Tuning a nanobody against a DnaA N-terminal domain

The starting design is a 124-residue nanobody modelled against a DnaA N-terminal domain-containing protein from Actinomycetota. All structures and binding outcomes here are computed from predictions of the interface, not measured.

Target sequence: MELQEIRNRWNEVLDAVLEVDRVSWLSFFDARLAEFDGTVLTLDFSDARKLSSSHEFSQVRINQHQILTQAIYKVFNIEVRIAEQ

Starting nanobody: EVQLVESGGGLVRAGGSLRLSCAASLRISISDIYLVGWFRQDPGKEREFVAAIFWSSGSTSYPDSVKGRFTISKDNARNAVYLQMNNLKPEDTAVYYCAVRLNGASPGDRSVYWGQGTQVTVSS

Here is the predicted structure of the unmutated complex.
Amino acid sequence: MELQEIRNRWNEVLDAVLEVDRVSWLSFFDARLAEFDGTVLTLDFSDARKLSSSHEFSQVRINQHQILTQAIYKVFNIEVRIAEQ
Amino acid sequence: EVQLVESGGGLVRAGGSLRLSCAASLRISISDIYLVGWFRQDPGKEREFVAAIFWSSGSTSYPDSVKGRFTISKDNARNAVYLQMNNLKPEDTAVYYCAVRLNGASPGDRSVYWGQGTQVTVSS
């Protein structure tokens, strides 16, 4: 799975997140997909102007990442971990 | 590149109304738009979500702080988005930004574009 394939259908992932949790959807809707090494998908929030939480290790943020990875699995049938930069 | 321009801001008394507009400096194909949103920010505070409209479905979303007072709408013929703000309160004072998220993405390119903002000031 190439990064560009994930980018091309990313709004399908965002739609899946929205069906579960609108707050999580807001947290990710303006992230850029910066890098994918086959296991870790790296999101870039530099364009977001601080719309997302900076609490990467909070329980809330952990739950948001789980929602996102489940949405990715639903669309692409791959298991990924999320990193933020 | 796409540039968004907000208009319609200004000074208004509490209880009053304003209508904000968001227009692109370059034409965006209607089929390229996933959603349009409005956000606001006071100096020293986090940027706050205010309203969104999903382009294809026409579905809208609002936080509780503005629900019932603010309405987002679109005009496909004019390729424009509006935010009607009624019963304004001093706490609605902020710079208001529109943003668009597009369908699909080019490699490495951003899918979200932000406007420069328009000031809304609500006096008591």

Residues are numbered sequentially along each chain, not by an antibody scheme. The nanobody uses all three binding loops (CDRs) and part of its framework. CDR1 meets the target's helical residues Asn11, Asp15, Trp25 and Phe29, while CDR2 meets Leu18 and Arg22. CDR3 stretches from the target's Gln4, past Asn11, Leu14 and Phe29, to Asp30, Arg32 and Asp47. The framework rests against the target's Leu26, Phe29 and Leu51. Each trial mutates the parent sequence, meaning the best nanobody so far, and is compared with it.

Trial 1. Tyrosine goes in place of Phe54 and asparagine in place of Ser61, both in CDR2. Phe54 packs against target Leu18, and Ser61 hydrogen-bonds to target Arg22. Is predicted binding up, down or flat? Result: Up, and both mutations join the parent sequence. Tyr54 hydrogen-bonds to target Asp15, and Asn61 keeps the bond to Arg22. Elsewhere, binder Arg47 gains a salt bridge to target Asp30, and binder Ala99 packs on target Phe29. The added hydroxyl plausibly suits the acidic Asp15, but neither mutation can be credited alone.

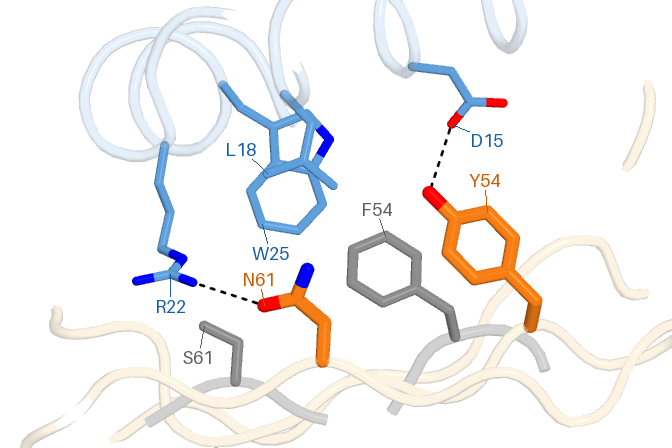
Tyrosine in place of Phe54 and asparagine in place of Ser61, with old side chains gray, new ones orange, and target Asp15, Leu18, Arg22 and Trp25 blue. Each close-up shows one of several predicted models, with close polar atoms joined by dashes; the text counts only contacts that most of the models share.

Trial 2. CDR3 takes glutamine in place of Gly104 and histidine in place of Arg110. Gly104 grazes target Arg7 and Asn11. Arg110 packs against target Arg32, a like charge, and forms a salt bridge with target Asp47. Is this variant predicted to be the better binder? Result: No, predicted comparable, so the parent stays. Gln104 finds no lasting partner, and His110 hydrogen-bonds to Asp47. Losing a salt bridge may be offset by easing repulsion from Arg32, though the paired mutations blur the reading.

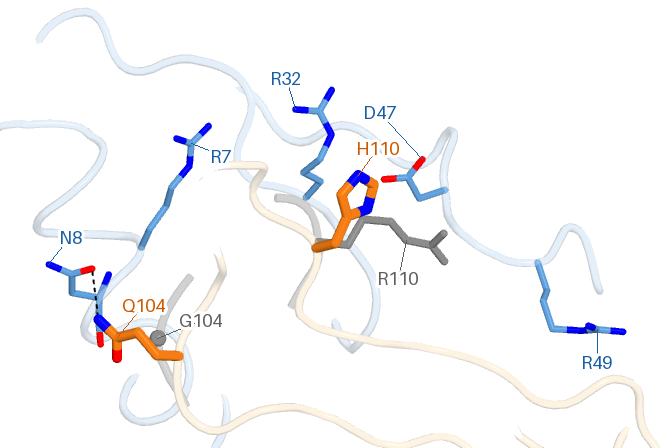
Glutamine in place of Gly104 and histidine in place of Arg110, with target Arg7, Asn8, Arg32, Asp47 and Arg49.

Trial 3. Tryptophan goes in place of Arg101 in CDR3. The arginine packs against target Leu14 and Phe29 and hydrogen-bonds to Asn11 and the Phe29 backbone. Is the variant expected to bind less well than the parent? Result: Yes, far less well, and it is dropped. The complex cannot be modelled with confidence. A rigid double ring probably cannot copy the way arginine lies along hydrophobic residues while reaching polar partners.

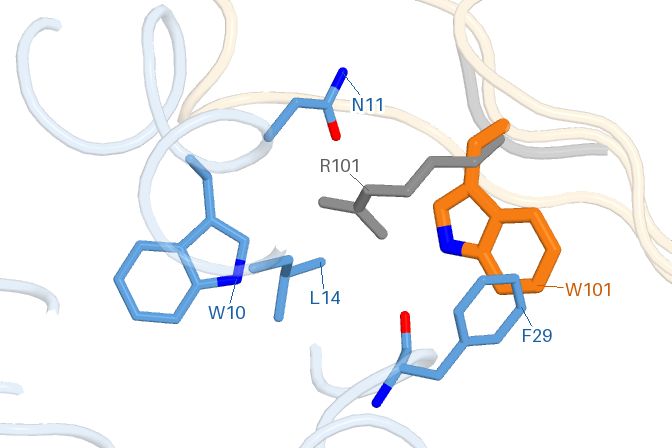
Tryptophan in place of Arg101, overlaid on the parent's pose, with target Trp10, Asn11, Leu14 and Phe29.

Trial 4. Lysine goes in place of Tyr34 in CDR1, which packs on target Asn11 and hydrogen-bonds to target Asp15. How would you characterise the predicted outcome? Result: Greatly impaired binding, so Tyr34 stays. No reliable binding arrangement emerges. Lysine could in principle pair with Asp15, but its flexible chain seems a poor substitute for a flat ring against the helix.

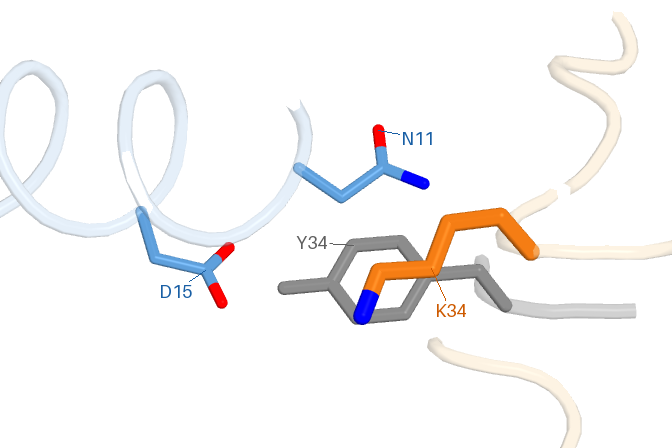
Lysine in place of Tyr34, with target Asn11 and Asp15.

Trial 5. Threonine goes in place of Tyr34, and phenylalanine in place of Gly108 in CDR3. Tyr34 contacts target Asn11 and Asp15, while the Gly108 backbone hydrogen-bonds to target Arg32. Would the pair be a predicted upgrade? Result: No, a large downgrade, and neither is kept. The nanobody's placement becomes uncertain. Threonine lacks the ring and reach of tyrosine, and phenylalanine may crowd the loop, so either or both could be responsible.

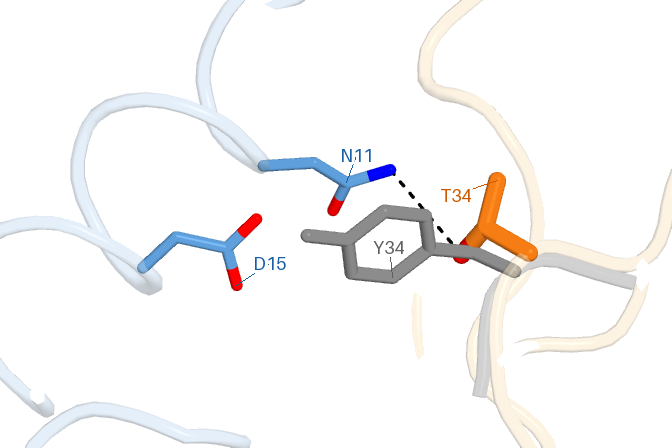
Threonine in place of Tyr34, with target Asn11 and Asp15.

Trial 6. Leucine goes in place of Ala105 in CDR3, whose backbone hydrogen-bonds to target Gln4. In what direction, if any, does computed binding move? Result: It stays about level, and the parent is unchanged. Leu105 keeps the backbone bond, which needs no particular side chain, and its extra bulk finds nothing to pack against. The framework's Gln41 and Arg47 lose contact with target Leu51, with no evident net cost.

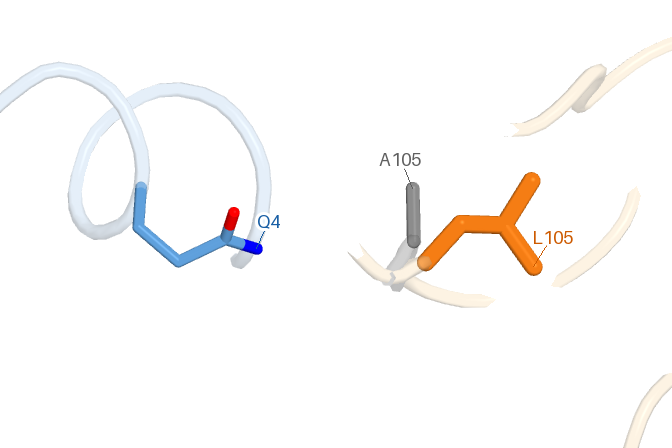
Leucine in place of Ala105, with target Gln4.

Trial 7. Threonine goes in place of Tyr54, the CDR2 residue that hydrogen-bonds to target Asp15. Does predicted binding go up, go down or stay flat? Result: Down, so Tyr54 stays. Thr54 makes no stable contact with the target. Binder Tyr34 gains packing on Asp15 and binder Asn103 bonds to target Asn11, but contacts with target Leu51 and Phe29 are lost. Threonine also has a hydroxyl, yet it is probably too short to deliver it to Asp15.

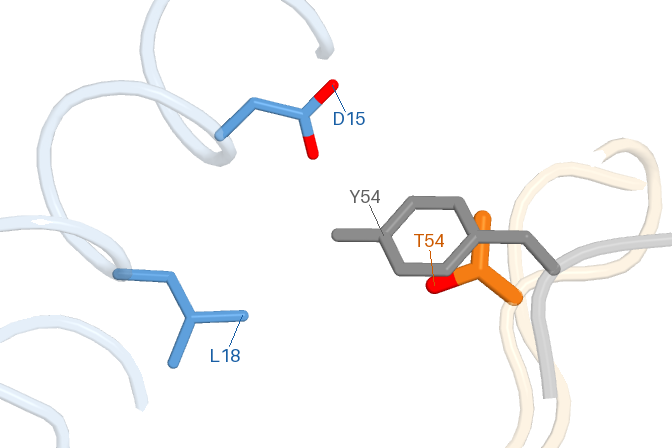
Threonine in place of Tyr54, with target Asp15 and Leu18.

Trial 8. CDR3 takes glycine in place of Arg101 and leucine in place of Arg110. Arg101 contacts target Asn11, Leu14 and Phe29, and Arg110 contacts target Arg32 and Asp47. Is this predicted to be the better binder? Result: No, predicted far worse, and both are discarded. The model gives no dependable complex. Stripping away the side chain at 101 could account for that, given trial 3, but the effect of Leu110 cannot be separated.

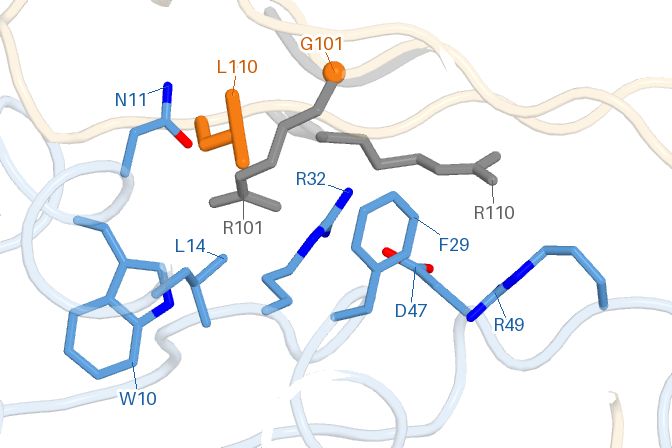
Glycine in place of Arg101 and leucine in place of Arg110, overlaid on the parent's pose, with target Asn11, Leu14, Phe29, Arg32 and Asp47.

Trial 9. Arginine goes in place of Ala105, which meets target Gln4 through a backbone hydrogen bond. Is this variant expected to bind less well than the parent? Result: No, it is expected to bind better, and Arg105 joins the parent sequence. The arginine only brushes target Asn8, the Gln4 bond is gone, and binder Tyr34 gains packing on target Asp15. A long polar side chain may suit this polar edge better than alanine or leucine, but the contacts do not clearly explain the gain.

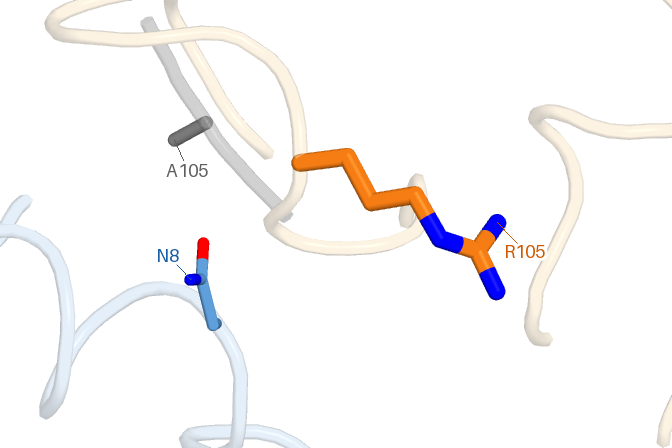
Arginine in place of Ala105, with the two designs superimposed beside target Asn8.

Trial 10. Alanine goes in place of Pro107 in CDR3, which packs against target Gln4. How is predicted binding best described? Result: Improved, and Ala107 is carried forward. The alanine has no persistent target contact, so direct interactions do not account for the change. Proline restricts the backbone, and removing it may let the loop settle more comfortably.

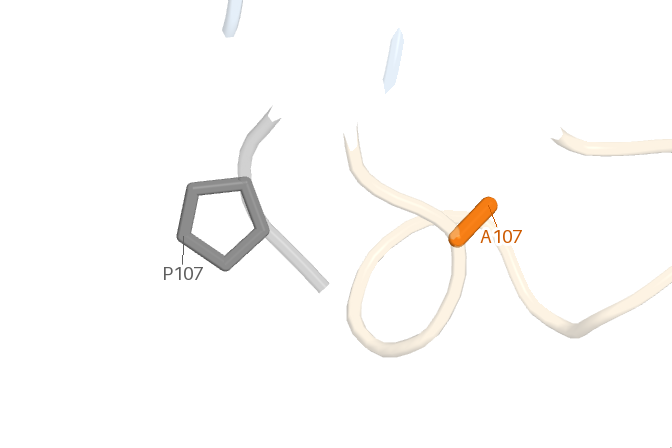
Alanine in place of Pro107, with the two designs superimposed and no target residue close enough to draw.

Trial 11. Asparagine goes in place of Tyr34, which now packs on target Asn11 and Asp15 and hydrogen-bonds to the latter. Would that be a predicted upgrade? Result: No, a steep downgrade, and it is set aside. Asn34 still packs on Asn11 but loses Asp15. Binder Arg101 pairs with Asp15 and gives up its bond to the target's Phe29 backbone, while binder Arg110 regains its salt bridge to target Asp47. These new charge pairs do not compensate, perhaps because the tyrosine ring also helps position Arg101.

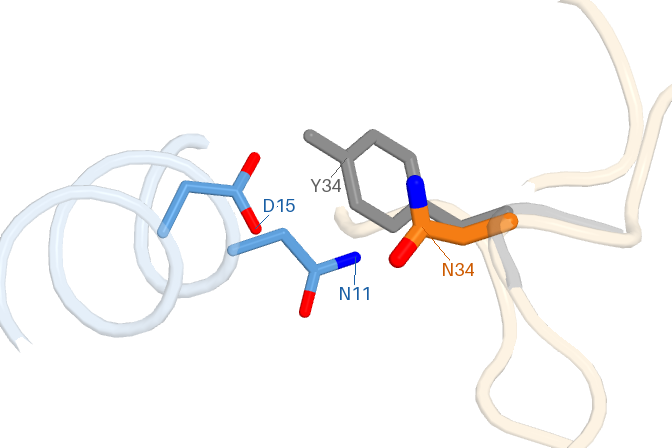
Asparagine in place of Tyr34, with target Asn11 and Asp15.

Trial 12. Histidine goes in place of Arg101, which links target Asn11, Leu14 and Phe29. Which way, if any, does computed binding move? Result: Sharply downward, so Arg101 stays. The prediction settles on no trustworthy arrangement. Histidine can form hydrogen bonds, but it is shorter and mostly uncharged, and probably cannot span Asn11 and the Phe29 backbone.

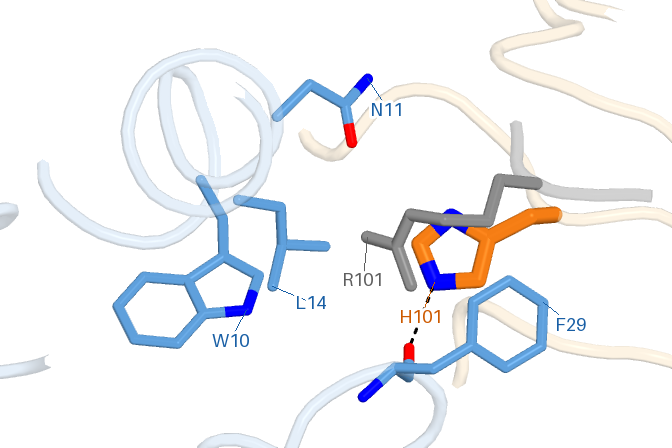
Histidine in place of Arg101, with target Trp10, Asn11, Leu14 and Phe29.

Trial 13. Aspartate goes in place of Gly108, which now only skims target Arg7. Up, down or flat for predicted binding? Result: Far down, and the glycine stays. Asp108 finds no steady partner, despite the positive charge nearby. Binder Asp109 packs on Arg7 and binder Arg110 pairs with target Asp47, while binder Tyr34 loses its packing on target Asp15. The loop may need a backbone shape that glycine adopts most easily, which would also fit trial 5.

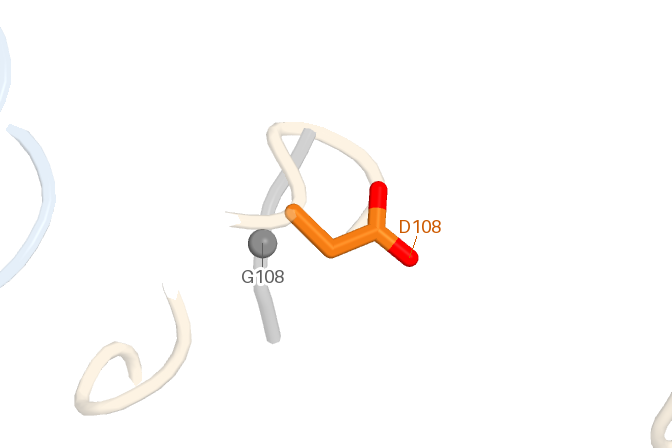
Aspartate in place of Gly108, with no target residue close enough to draw.

Trial 14. Valine goes in place of Arg101, which packs on target Leu14 and Phe29 and bonds to Asn11 and the Phe29 backbone. Is the variant predicted to be the better binder? Result: No, predicted much worse, and it is not kept. Its position on the target is left unresolved. Valine is hydrophobic, like Leu14 and Phe29, but short and without side-chain hydrogen bonds. The site appears to need length and a polar tip together.

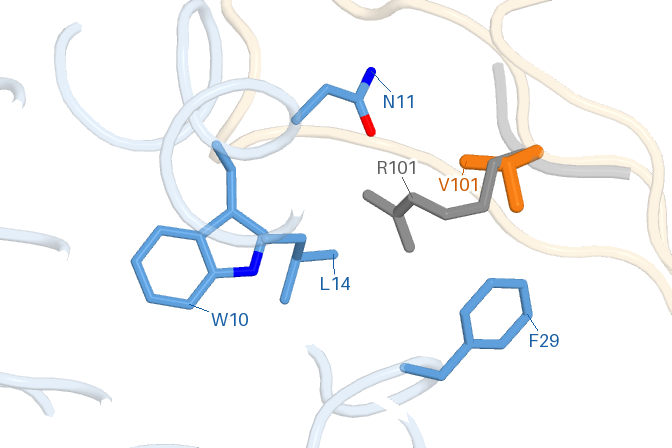
Valine in place of Arg101, overlaid on the parent's pose, with target Trp10, Asn11, Leu14 and Phe29.

Trial 15. CDR3 takes isoleucine in place of Ala99 and arginine in place of Val112. Ala99 lightly contacts target Phe29, and Val112 packs on target Phe29 and Asp30. Is the variant expected to bind less well than the parent? Result: Yes, much less well, so both are dropped. No convincing complex is obtained. Both replacements are larger and may crowd Phe29, whatever attraction arginine has for Asp30, but this trial cannot divide the effect between them.

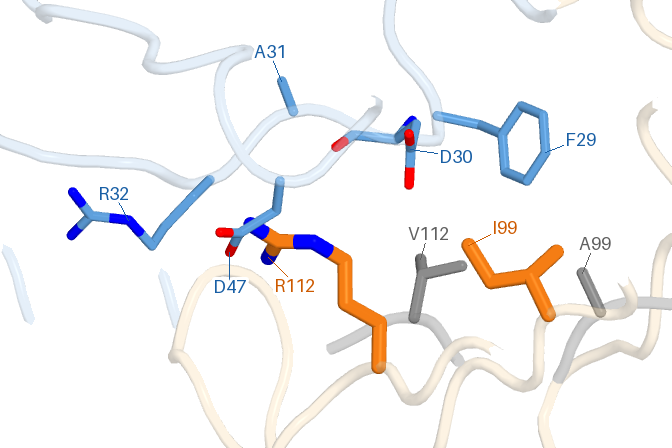
Isoleucine in place of Ala99 and arginine in place of Val112, with target Phe29, Asp30, Ala31, Arg32 and Asp47.

Trial 16. Phenylalanine goes in place of Tyr34, which packs on target Asn11 and Asp15 and offers its hydroxyl to Asp15. How would you characterise predicted binding? Result: Essentially unchanged, and the parent keeps its tyrosine. Phe34 packs on Asn11 but loses Asp15, and binder Trp114 loses its packing on target Leu51. Set beside the lysine and asparagine variants, this suggests that the aromatic ring matters much more than the hydrogen bond.

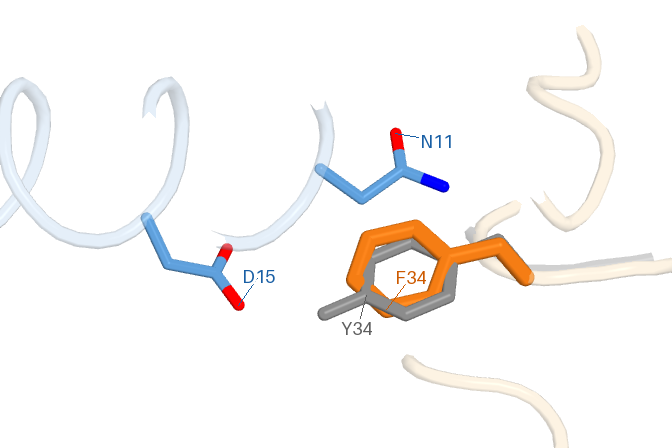
Phenylalanine in place of Tyr34, with target Asn11 and Asp15.

Trial 17. Tyrosine goes in place of Arg110, which in this parent packs against the like-charged target Arg32 and has no salt bridge to target Asp47. Would the swap be a predicted upgrade? Result: Yes, an upgrade, and Tyr110 joins the parent sequence. It packs on Arg32, while binder Ala99 gains packing on target Phe29 and binder Trp114 on target Lys50. A neutral aromatic ring likely keeps the contact without the repulsion, and may attract arginine's positive charge. The histidine in trial 2 offers a smaller ring and comes with another mutation, so it is not a direct comparison.

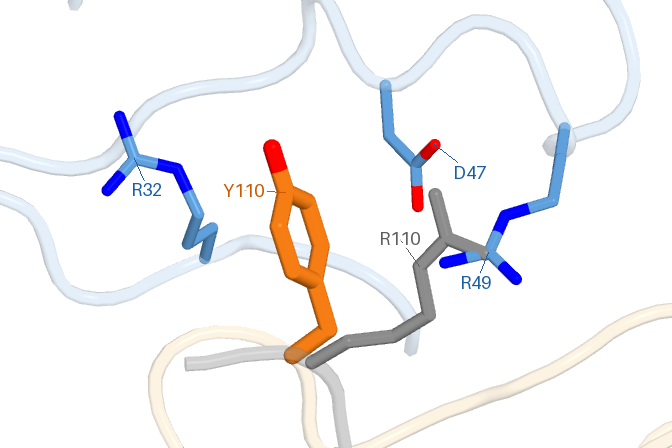
Tyrosine in place of Arg110, with target Arg32, Asp47 and Arg49.

The best design overall carries Tyr54, Asn61, Arg105, Ala107 and Tyr110. It is predicted to bind far better than the starting nanobody, with a confidently modelled interface.

Final nanobody: EVQLVESGGGLVRAGGSLRLSCAASLRISISDIYLVGWFRQDPGKEREFVAAIYWSSGSTNYPDSVKGRFTISKDNARNAVYLQMNNLKPEDTAVYYCAVRLNGRSAGDYSVYWGQGTQVTVSS

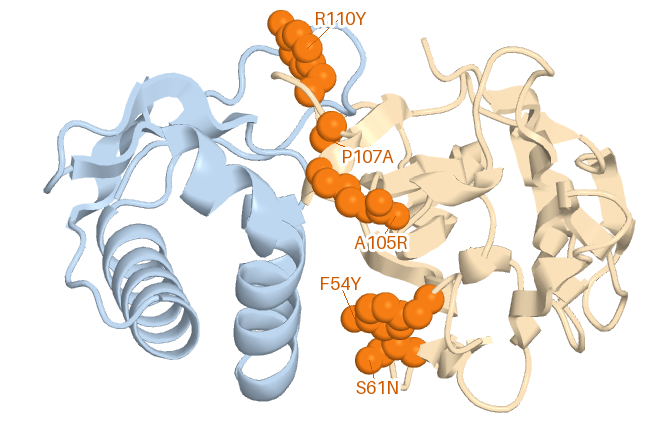
The whole final complex, with the target pale blue, the binder pale orange, and side chains that differ from the start as orange spheres.

The predictions favor a binder built around the target's helical face. Binder position 101 needs arginine, whose long chain covers target Leu14 and Phe29 while it hydrogen-bonds to Asn11 and the Phe29 backbone. Position 34 needs an aromatic ring against target Asn11, either tyrosine or phenylalanine. Tyrosine at 54 reaches target Asp15, and a polar residue at 61 meets target Arg22. Next to target Arg32, tyrosine is favored over arginine at 110. At the edge of CDR3, arginine at 105 and alanine at 107 are favored for less clear reasons.

The framework completes the modelled interface, although no trial mutates it. Binder Phe39 and Phe49 cover target Trp25 and Leu26, binder Arg47 pairs with target Asp30, and binder Trp114 lies against target Phe29, Asp30 and the loop from Arg49 to Leu51.

The predictions argue against replacing the binder's Arg101, removing the ring at 34, shortening Tyr54, giving Gly108 a side chain, or enlarging 99 and 112 together. A nearby opposite charge is not enough to justify a mutation here, since shape and reach appear to count for more.